# Designing a minibinder for a Serratia LprI-domain protein

The target is the lysozyme inhibitor LprI N-terminal domain-containing protein from Serratia.

Target sequence: MLQNVRYGDEDVRKVSLTFILLGTVLLSGCTYDVTGKGWDLHRFECPNITENVKRDTVGKSDFINNLQQMASLASLFNDIGEKKLKTAQAKADQAYIEEVHACTLTTRENAIKFSEQQFQQLKSVPMSEQEKAALIDTYADWVTFMQKISVNNDAAQELNNFKAAANKYLLM

Starting binder: MSRYARRFVDGYEDDLQKIVEQIEEIIEESGDDPEETREQLEELKASAPSDEAKSLVSSAIQIFEAAQ

Predicted structure:
């Protein structure tokens, strides 16, 4: 919906193009049970994994703790989503499959956007060239993990790369 | 078993790794019963050893609720 349509006038701000239609469906409550099993297809309320991390200006240790918590929560959401997707795939519930994927994408994008602010603040503090490189490597590895994790890819190597870089950075 | 059990940064990471493992175990064992899962996660939060661990459990509860 945010293709080449008019700026500011279209009924979509800067959200993903399907979000206006999905947003309307979200508000209507998609409690649909195709099989009558008592499973309620609850519209995903996309979690905000940044809500409980430290939100102020952070130092090195708090920044890494924030990144670690968000990585753990992203992994948790993928595990839950993977189980839900297997059930939805067995029922051929394509709308729910798409909702889970859209929600995981939104969750990751919001986390990266939040973390970029703290990263830029930290990078602006005077430090050695070696420490600055370690900070940049750590954040880049974390972003790579957050971009690659999905219900079909746990991104285990990327998570290990982030943890190794974080350990190095924290020792400096 | 679980991706959540991956090692974090030394020293501090041990408590968080244990909490992640416990969260996953609770969800795996009782995730089909949302009321029981909530109760167990709230109990885990209350017993968690640090504010960071409590915050992690709180976020896990929010994620579990969002997926219901």
């Amino acid at each position: 919906m945010l293709q080449n349509v008019r700026y500011g006038d279209e009924d979509v701000r800067k959200v993903s193009l399907t979000f206006i239609l999905l947003g309307t469906v979200l508000l209507s409550g998609c409690t649909y049970d195709v099989t009558g099993k008592g499973w309620d297809l609850h519209r995903f309320e996309c979690p905000n994994i940044t809500e409980n991390v430290k939100r102020d200006t952070v130092g090195k240790s708090d920044f890494i703790n924030n990144l670690q918590q968000m990585a753990s929560l992203a992994s948790l959401f993928n595990d839950i989503g993977e189980k839900k997707l297997k059930t939805a795939q067995a029922k051929a519930d394509q709308a729910y499959i798409e909702e889970v994927h859209a929600c995981t994408l939104t969750t990751r994008e919001n986390a990266i956007k939040f973390s970029e602010q703290q990263f830029q603040q930290l990078k602006s503090v005077p430090m050695s060239e070696q420490e600055k490189a370690a900070l940049i490597d750590t954040y880049a590895d974390w972003v790579t993990f957050m971009q690659k994790i999905s219900v079909n890819n746990d991104a285990a190597q990327e998570l290990n790369n982030f943890k190794a870089a974080a350990n190095k950075y924290l020792l400096m | 078993m679980s991706r959540y059990a991956r090692r974090f940064v030394d020293g501090y990471e041990d408590d968080l790794q244990k909490i992640v493992e416990q969260i996953e175990e609770i969800i795996e064992e009782s995730g089909d019963d949302p009321e029981e899962t909530r109760e167990q996660l709230e109990e885990l939060k209350a017993s968690a050893p640090s504010d960071e661990a409590k915050s992690l459990v709180s976020s896990a509860i929010q994620i579990f609720e969002a997926a219901q």

All structures here are modeled, so every effect on binding is a prediction, not a measurement.

## Binder helices 2 and 4

The starting binder, our first baseline, has no reliable placement on the target. How does a mutant carrying Ile27→Trp + Ala60→Val, in helices 2 and 4, stack up against it? It falls behind in predicted binding. It too lacks a settled position, so no contacts explain why.

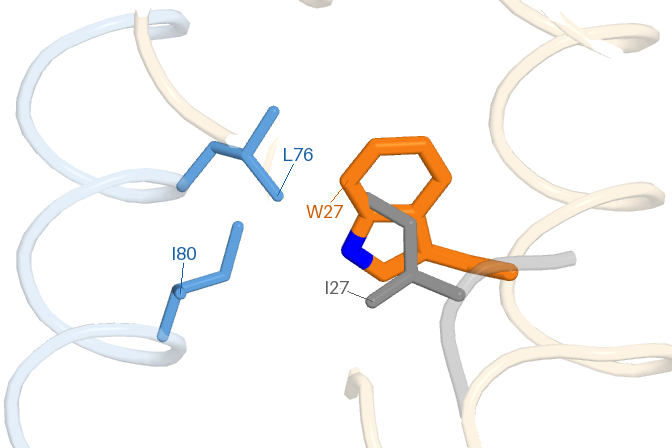
Ile27→Trp near target Leu76 and Ile80, with the old side chain gray, the new one orange and target residues blue. Only one of the repeated predictions is pictured each time, with dashes for its possible hydrogen bonds; only those that persist from model to model count as bonds in the text.

Is Tyr12→Asn + Ala66→Val, in the same two helices, worth making? Probably not; binding is predicted to fall. Neither version docks convincingly, leaving the cause unclear.

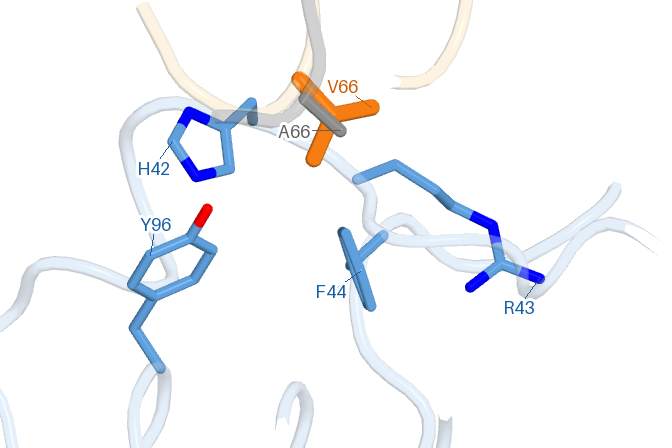
Ala66→Val near target Arg43 and Phe44, with the old binder laid onto the new pose.

Suppose we introduce Val20→Leu, at a helix 2 position with no established partner. Is binding predicted to drop? No, it is predicted to rise, and this mutant becomes the baseline. The binder now takes a definite position, with Leu20 against target Ser72. The longer hydrophobic side chain may reach a surface that valine cannot.

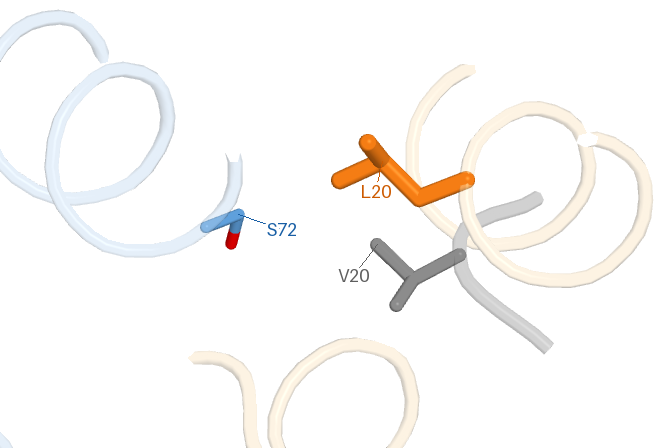
Val20→Leu beside target Ser72.

## Around target Pro47 and Asp79

Gln62, in binder helix 4, rests against target Pro47. Is Gln62→Phe better, worse or the same? Worse, by prediction, and the binder's placement becomes uncertain again. A bulky ring with no polar group may fit poorly beside this target loop.

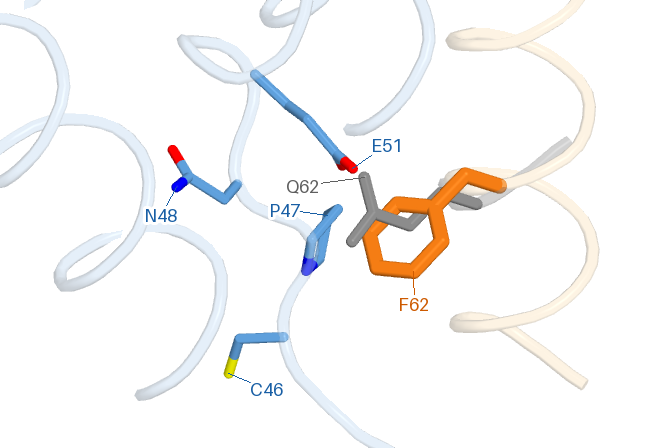
Gln62→Phe near target Pro47, Asn48 and Glu51.

Binder Glu24 has no steady partner, while Ser59 hydrogen-bonds to target Asn52 and touches Leu73. How does Glu24→Lys + Ser59→Gly compare with the baseline? It is far ahead in predicted binding, and both edits are kept.

Lys24 forms a salt bridge with target Asp79, hydrogen-bonds to Ser75 and lies along Leu76. Gly59 only grazes serine's former partners. The binder shifts, bringing its Gln62 into a hydrogen bond with target Asn52 and its Leu56 against target Ser72. A positive charge plausibly suits Asp79, and glycine may make room for the shift, but neither edit can be credited alone.

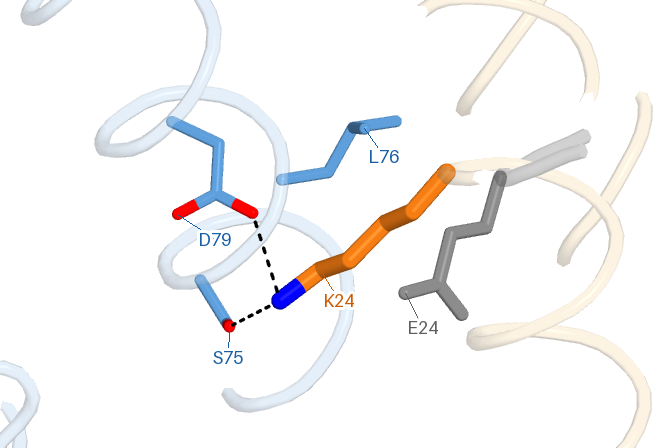
Glu24→Lys beside target Ser75, Leu76 and Asp79.

Binder Ala66 touches target Glu45 and Pro47, sharing a backbone hydrogen bond with the former. Its neighbor Ala67 touches target Phe44 and makes a backbone hydrogen bond to Lys84. Is Ala66→Thr + Ala67→Gly worthwhile? Probably not; weaker binding is expected. The Pro47 and Lys84 contacts survive, but those with Glu45 and Phe44 disappear, suggesting that the alanines fit this loop better.

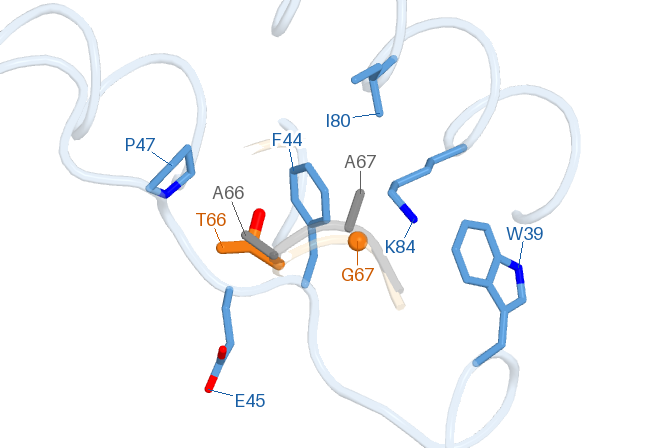
Ala66→Thr + Ala67→Gly near target Phe44, Glu45, Pro47 and Lys84.

Val9, in binder helix 1, touches target Leu171, and Lys24 pairs with target Asp79. Would Val9→Tyr + Lys24→Asn lower predicted binding? No, it stays about level, and the baseline is retained. Asn24 loses the salt bridge, but the binder shifts: Tyr9 meets target Gln68 and Gln69, while binder Tyr4 reaches target Ala155 and Ala156. These gains may offset the losses.

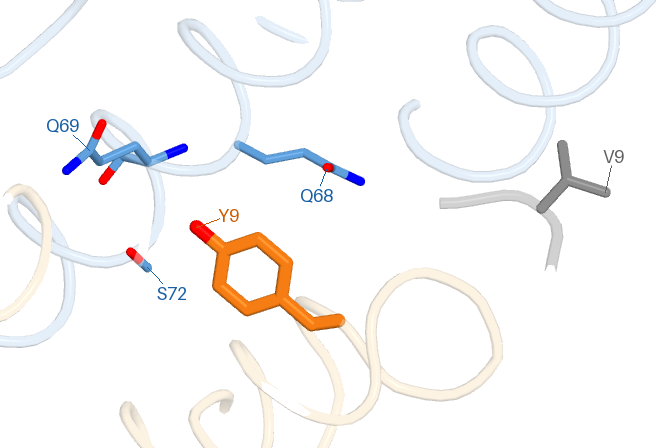
Val9→Tyr near target Gln68, Gln69 and Ser72, with the old binder laid onto the new pose.

Binder Leu56 sits against target Ser72 and Leu73 and makes a backbone hydrogen bond to Gln69, while Ala66 holds the target's Glu45 loop. Is Leu56→His + Ala66→Val better, worse or the same? Far worse in predicted binding, with no dependable docking. Polar histidine may suit Leu73 poorly, or branched valine may crowd the loop.

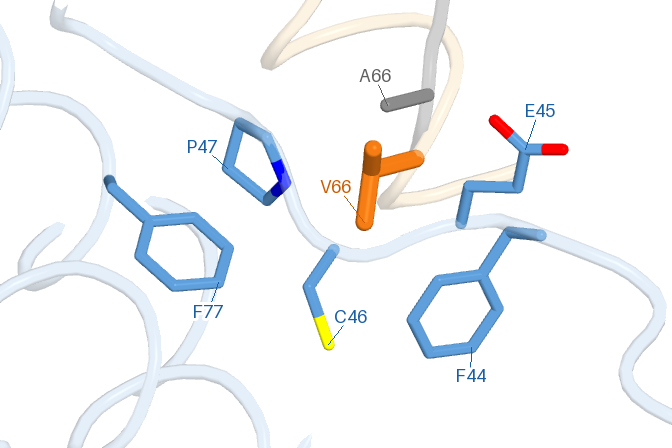
Ala66→Val near target Phe44, Glu45, Pro47 and Phe77.

Binder Glu13 and Lys24 form salt bridges with target Lys163 and Asp79, respectively. Where does Glu13→Asp + Lys24→Tyr stand against the baseline? Behind it, the prediction says. The binder moves, leaving Asp13 just brushing target Asn65, while Tyr24 hydrogen-bonds to target Asp79 and the Leu76 backbone. Both salt bridges are gone, and this time the new contacts apparently do not compensate.

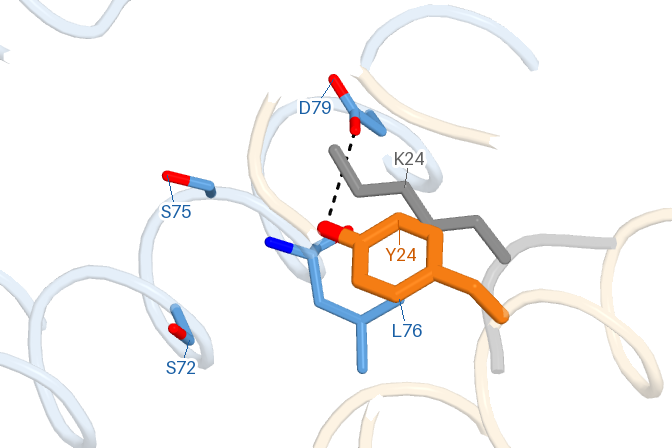
Lys24→Tyr beside target Ser75, Leu76 and Asp79.

## Along the target's helical face

Binder Tyr4 only skims target Ser61, and Ala67 contacts target Phe44 and Lys84. Is Tyr4→Trp + Ala67→Gly worth adopting? Not for binding; little change is expected, so the baseline stays. The broad Trp4 ring covers target Ile64, Asn65 and Gln68, perhaps balancing the Phe44 contact that Gly67 gives up.

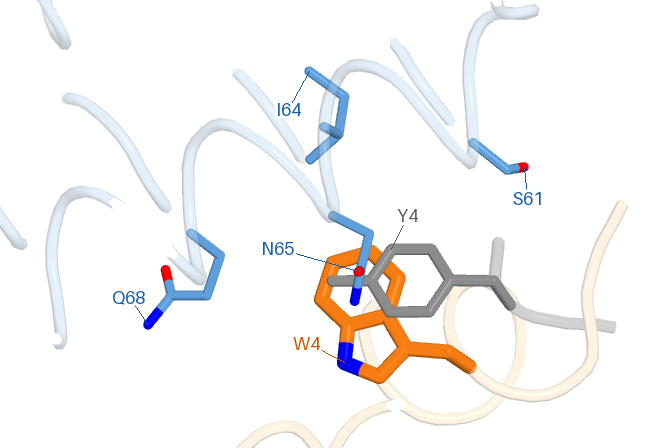
Tyr4→Trp beside target Ser61, Ile64, Asn65 and Gln68.

Binder Ile27 leans on target Leu76. If we make Ile27→Arg, is binding predicted to drop? Yes, sharply, and the binder loses its defined position. This lone edit suggests that a long, charged side chain is a poor match for that hydrophobic patch.

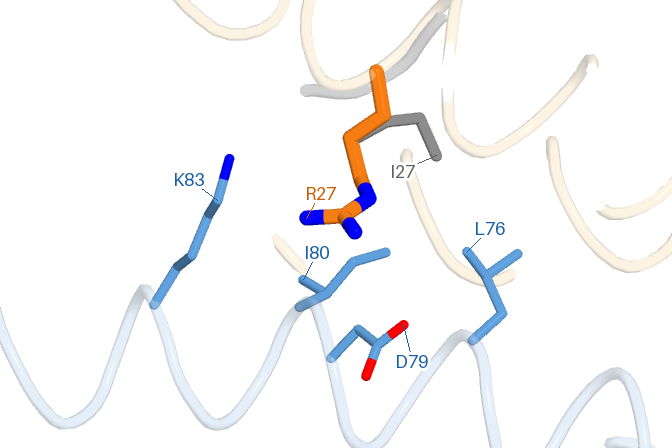
Ile27→Arg near target Leu76, Asp79, Ile80 and Lys83.

Binder Glu52 and Leu56 both make backbone hydrogen bonds to target Gln69, and the leucine also covers Ser72 and Leu73. Does Glu52→Leu + Leu56→Ser come out better, worse or unchanged? Predicted binding is far worse. Leu52 touches target Gln69, but Ser56 scarcely reaches Gln69 or Leu73, and binder Lys24 loses contacts too. Serine may be too small to support the middle of the interface, though either edit could contribute.

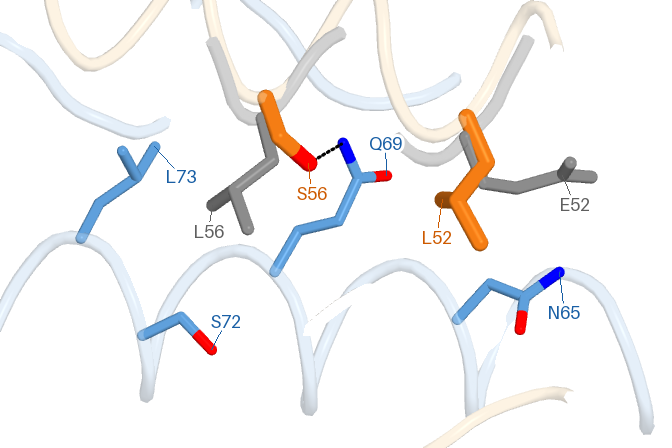
Glu52→Leu + Leu56→Ser near target Gln69, Ser72 and Leu73.

With binder Ile27 on target Leu76 and Gly59 grazing target Asn52 and Leu73, how does Ile27→Lys + Gly59→Asn measure up? It trails far behind in predicted binding and cannot be placed reliably. Charge at position 27 is again a suspect, and asparagine may also crowd the space glycine leaves.

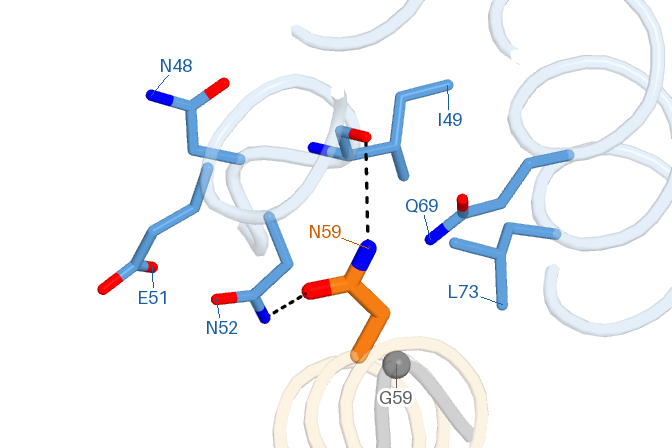
Gly59→Asn near target Ile49, Asn52 and Leu73.

## Binder helices 4 and 1 and their surroundings

Binder Ser58 lightly brushes target Asn52, while Ile63 nestles among target Pro47, Ile49, Leu73 and Phe77. Is Ser58→Thr + Ile63→Val worth it? Probably, yes. A gain in binding is predicted, and both edits enter the baseline.

Thr58 makes fuller contact with target Asn52, and Val63 trades target Ile49 for Leu76 while keeping its other partners. Adding a methyl group at one site and removing one at the other may seat helix 4 more snugly.

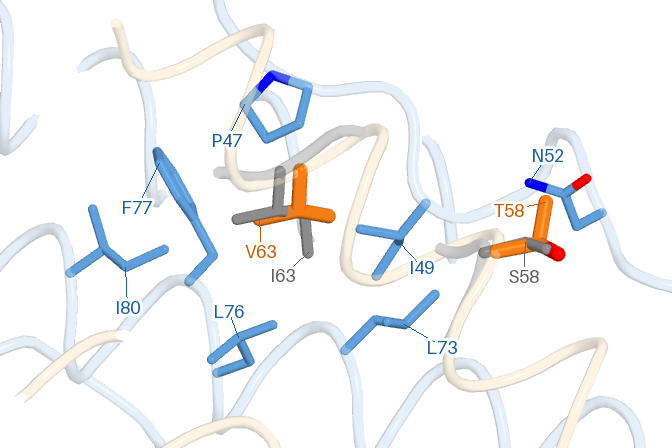
Ser58→Thr + Ile63→Val among target Pro47, Asn52, Leu73, Leu76 and Phe77.

In binder helix 2, Glu13 now only grazes target Gln68, and Glu25 has no lasting contact. Would Glu13→Pro + Glu25→Gln reduce predicted binding? Yes, it would. Neither new residue engages the target steadily, and binder Tyr4, Phe8 and Lys24 lose some packing. Proline cannot donate a backbone hydrogen bond, so it may distort the helix and displace distant residues.

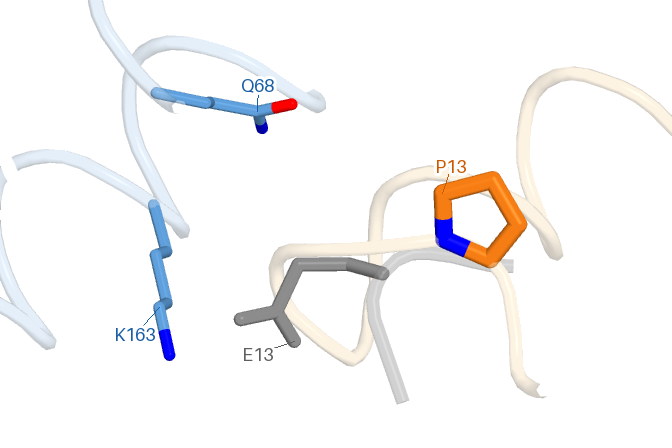
Glu13→Pro near target Gln68 and Lys163.

Binder Phe8 fits among target Ile64, Ala166, Asn167 and Leu170, and Gln62 hydrogen-bonds to target Asn52. Is Phe8→Leu + Gln62→Val better, worse or the same? Far worse, by prediction. Leu8 finds no steady partner, Val62 merely skims the target loop, and binder Ser2 and Tyr4 lose contacts. Removing both an aromatic ring and a hydrogen-bonding amide probably loosens separate parts of the interface.

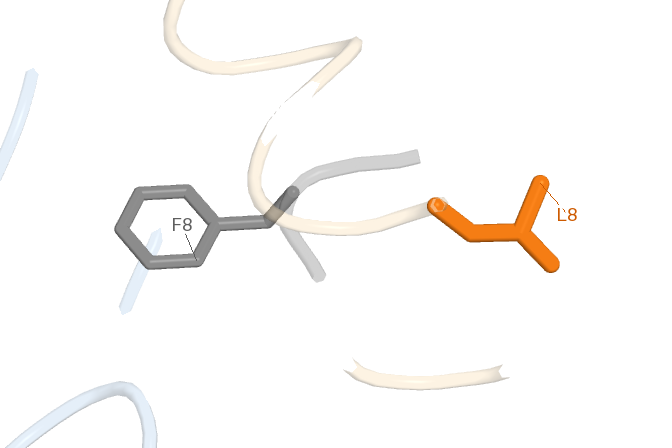
Phe8→Leu, with the old binder laid onto the new pose and no target residue close enough to draw.

Binder Ala5 touches target Leu170, and Ala60 lies just within reach of target Leu73 and Leu76. How does Ala5→Val + Ala60→Phe fare against the baseline? Its predicted binding is far behind, with no clear placement. One or both sites may lack room for a larger side chain.

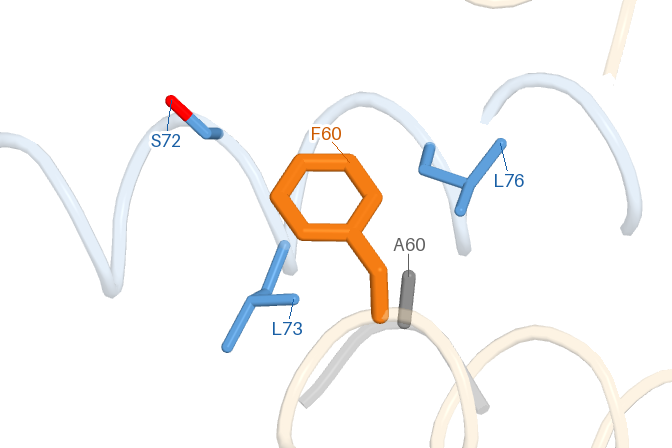
Ala60→Phe near target Ser72, Leu73 and Leu76.

Binder Glu52 has its backbone hydrogen bond to target Gln69, and Phe64 hardly meets target Ile80. Is Glu52→Gln + Phe64→Leu worth making? Probably not; binding is predicted to fall steeply. Both positions keep their contacts, so these do not explain the result, although binder Ser2 and Tyr4 lose contacts farther away.

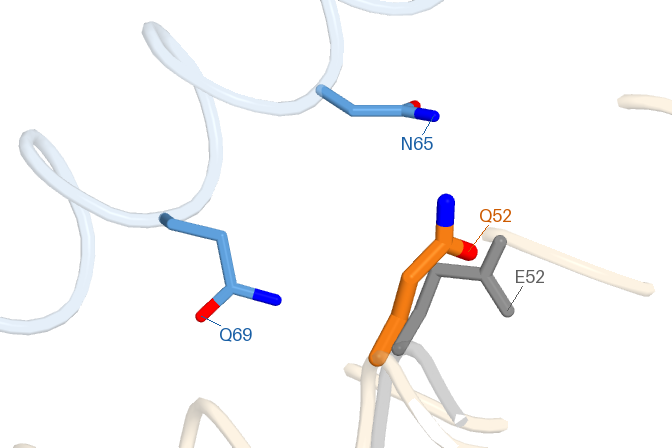
Glu52→Gln beside target Asn65 and Gln69.

## The whole interface

The best design carries Val20→Leu + Glu24→Lys + Ser58→Thr + Ser59→Gly + Ile63→Val. It has a confidently modeled interface and is predicted to bind far better than the start.

Final binder: MSRYARRFVDGYEDDLQKILEQIKEIIEESGDDPEETREQLEELKASAPSDEAKSLVTGAIQVFEAAQ

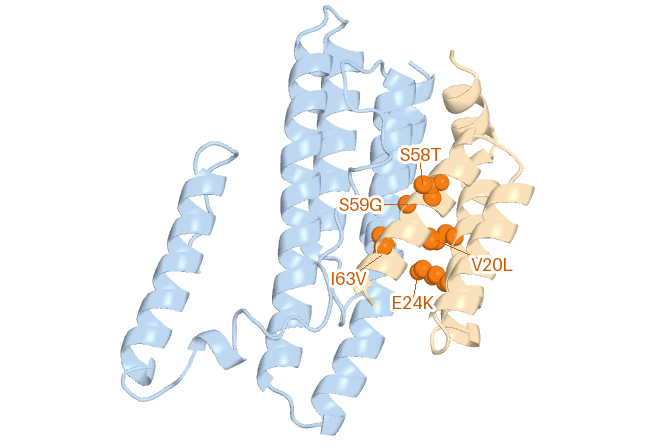
The final complex, with the target pale blue, the binder pale orange and side chains that differ from the start as orange spheres.

The predictions favor medium-sized hydrophobic side chains at the center: binder Leu20, Ile23, Ile27, Leu56 and Val63 against target Ser72, Leu73, Leu76, Phe77 and Ile80. In helix 1, they favor aromatic rings at positions 4 and 8, near target Ile64.

Polar contacts surround this center. Binder Lys24 and Glu28 complement target Asp79 and Lys83, although one shifted mutant holds level without those salt bridges. Binder Thr58 and Gln62 meet target Asn52, and backbone hydrogen bonds link helix 4 to target Glu45, Gln69 and Lys84.

The predictions also favor keeping binder positions 5, 59, 60 and 66 small. They argue against positive charge at 27, phenylalanine at 62, polar residues at 56 and proline at 13. Most of these preferences come from paired edits and remain tentative; only Leu20, Arg27 and Phe62 are tested alone.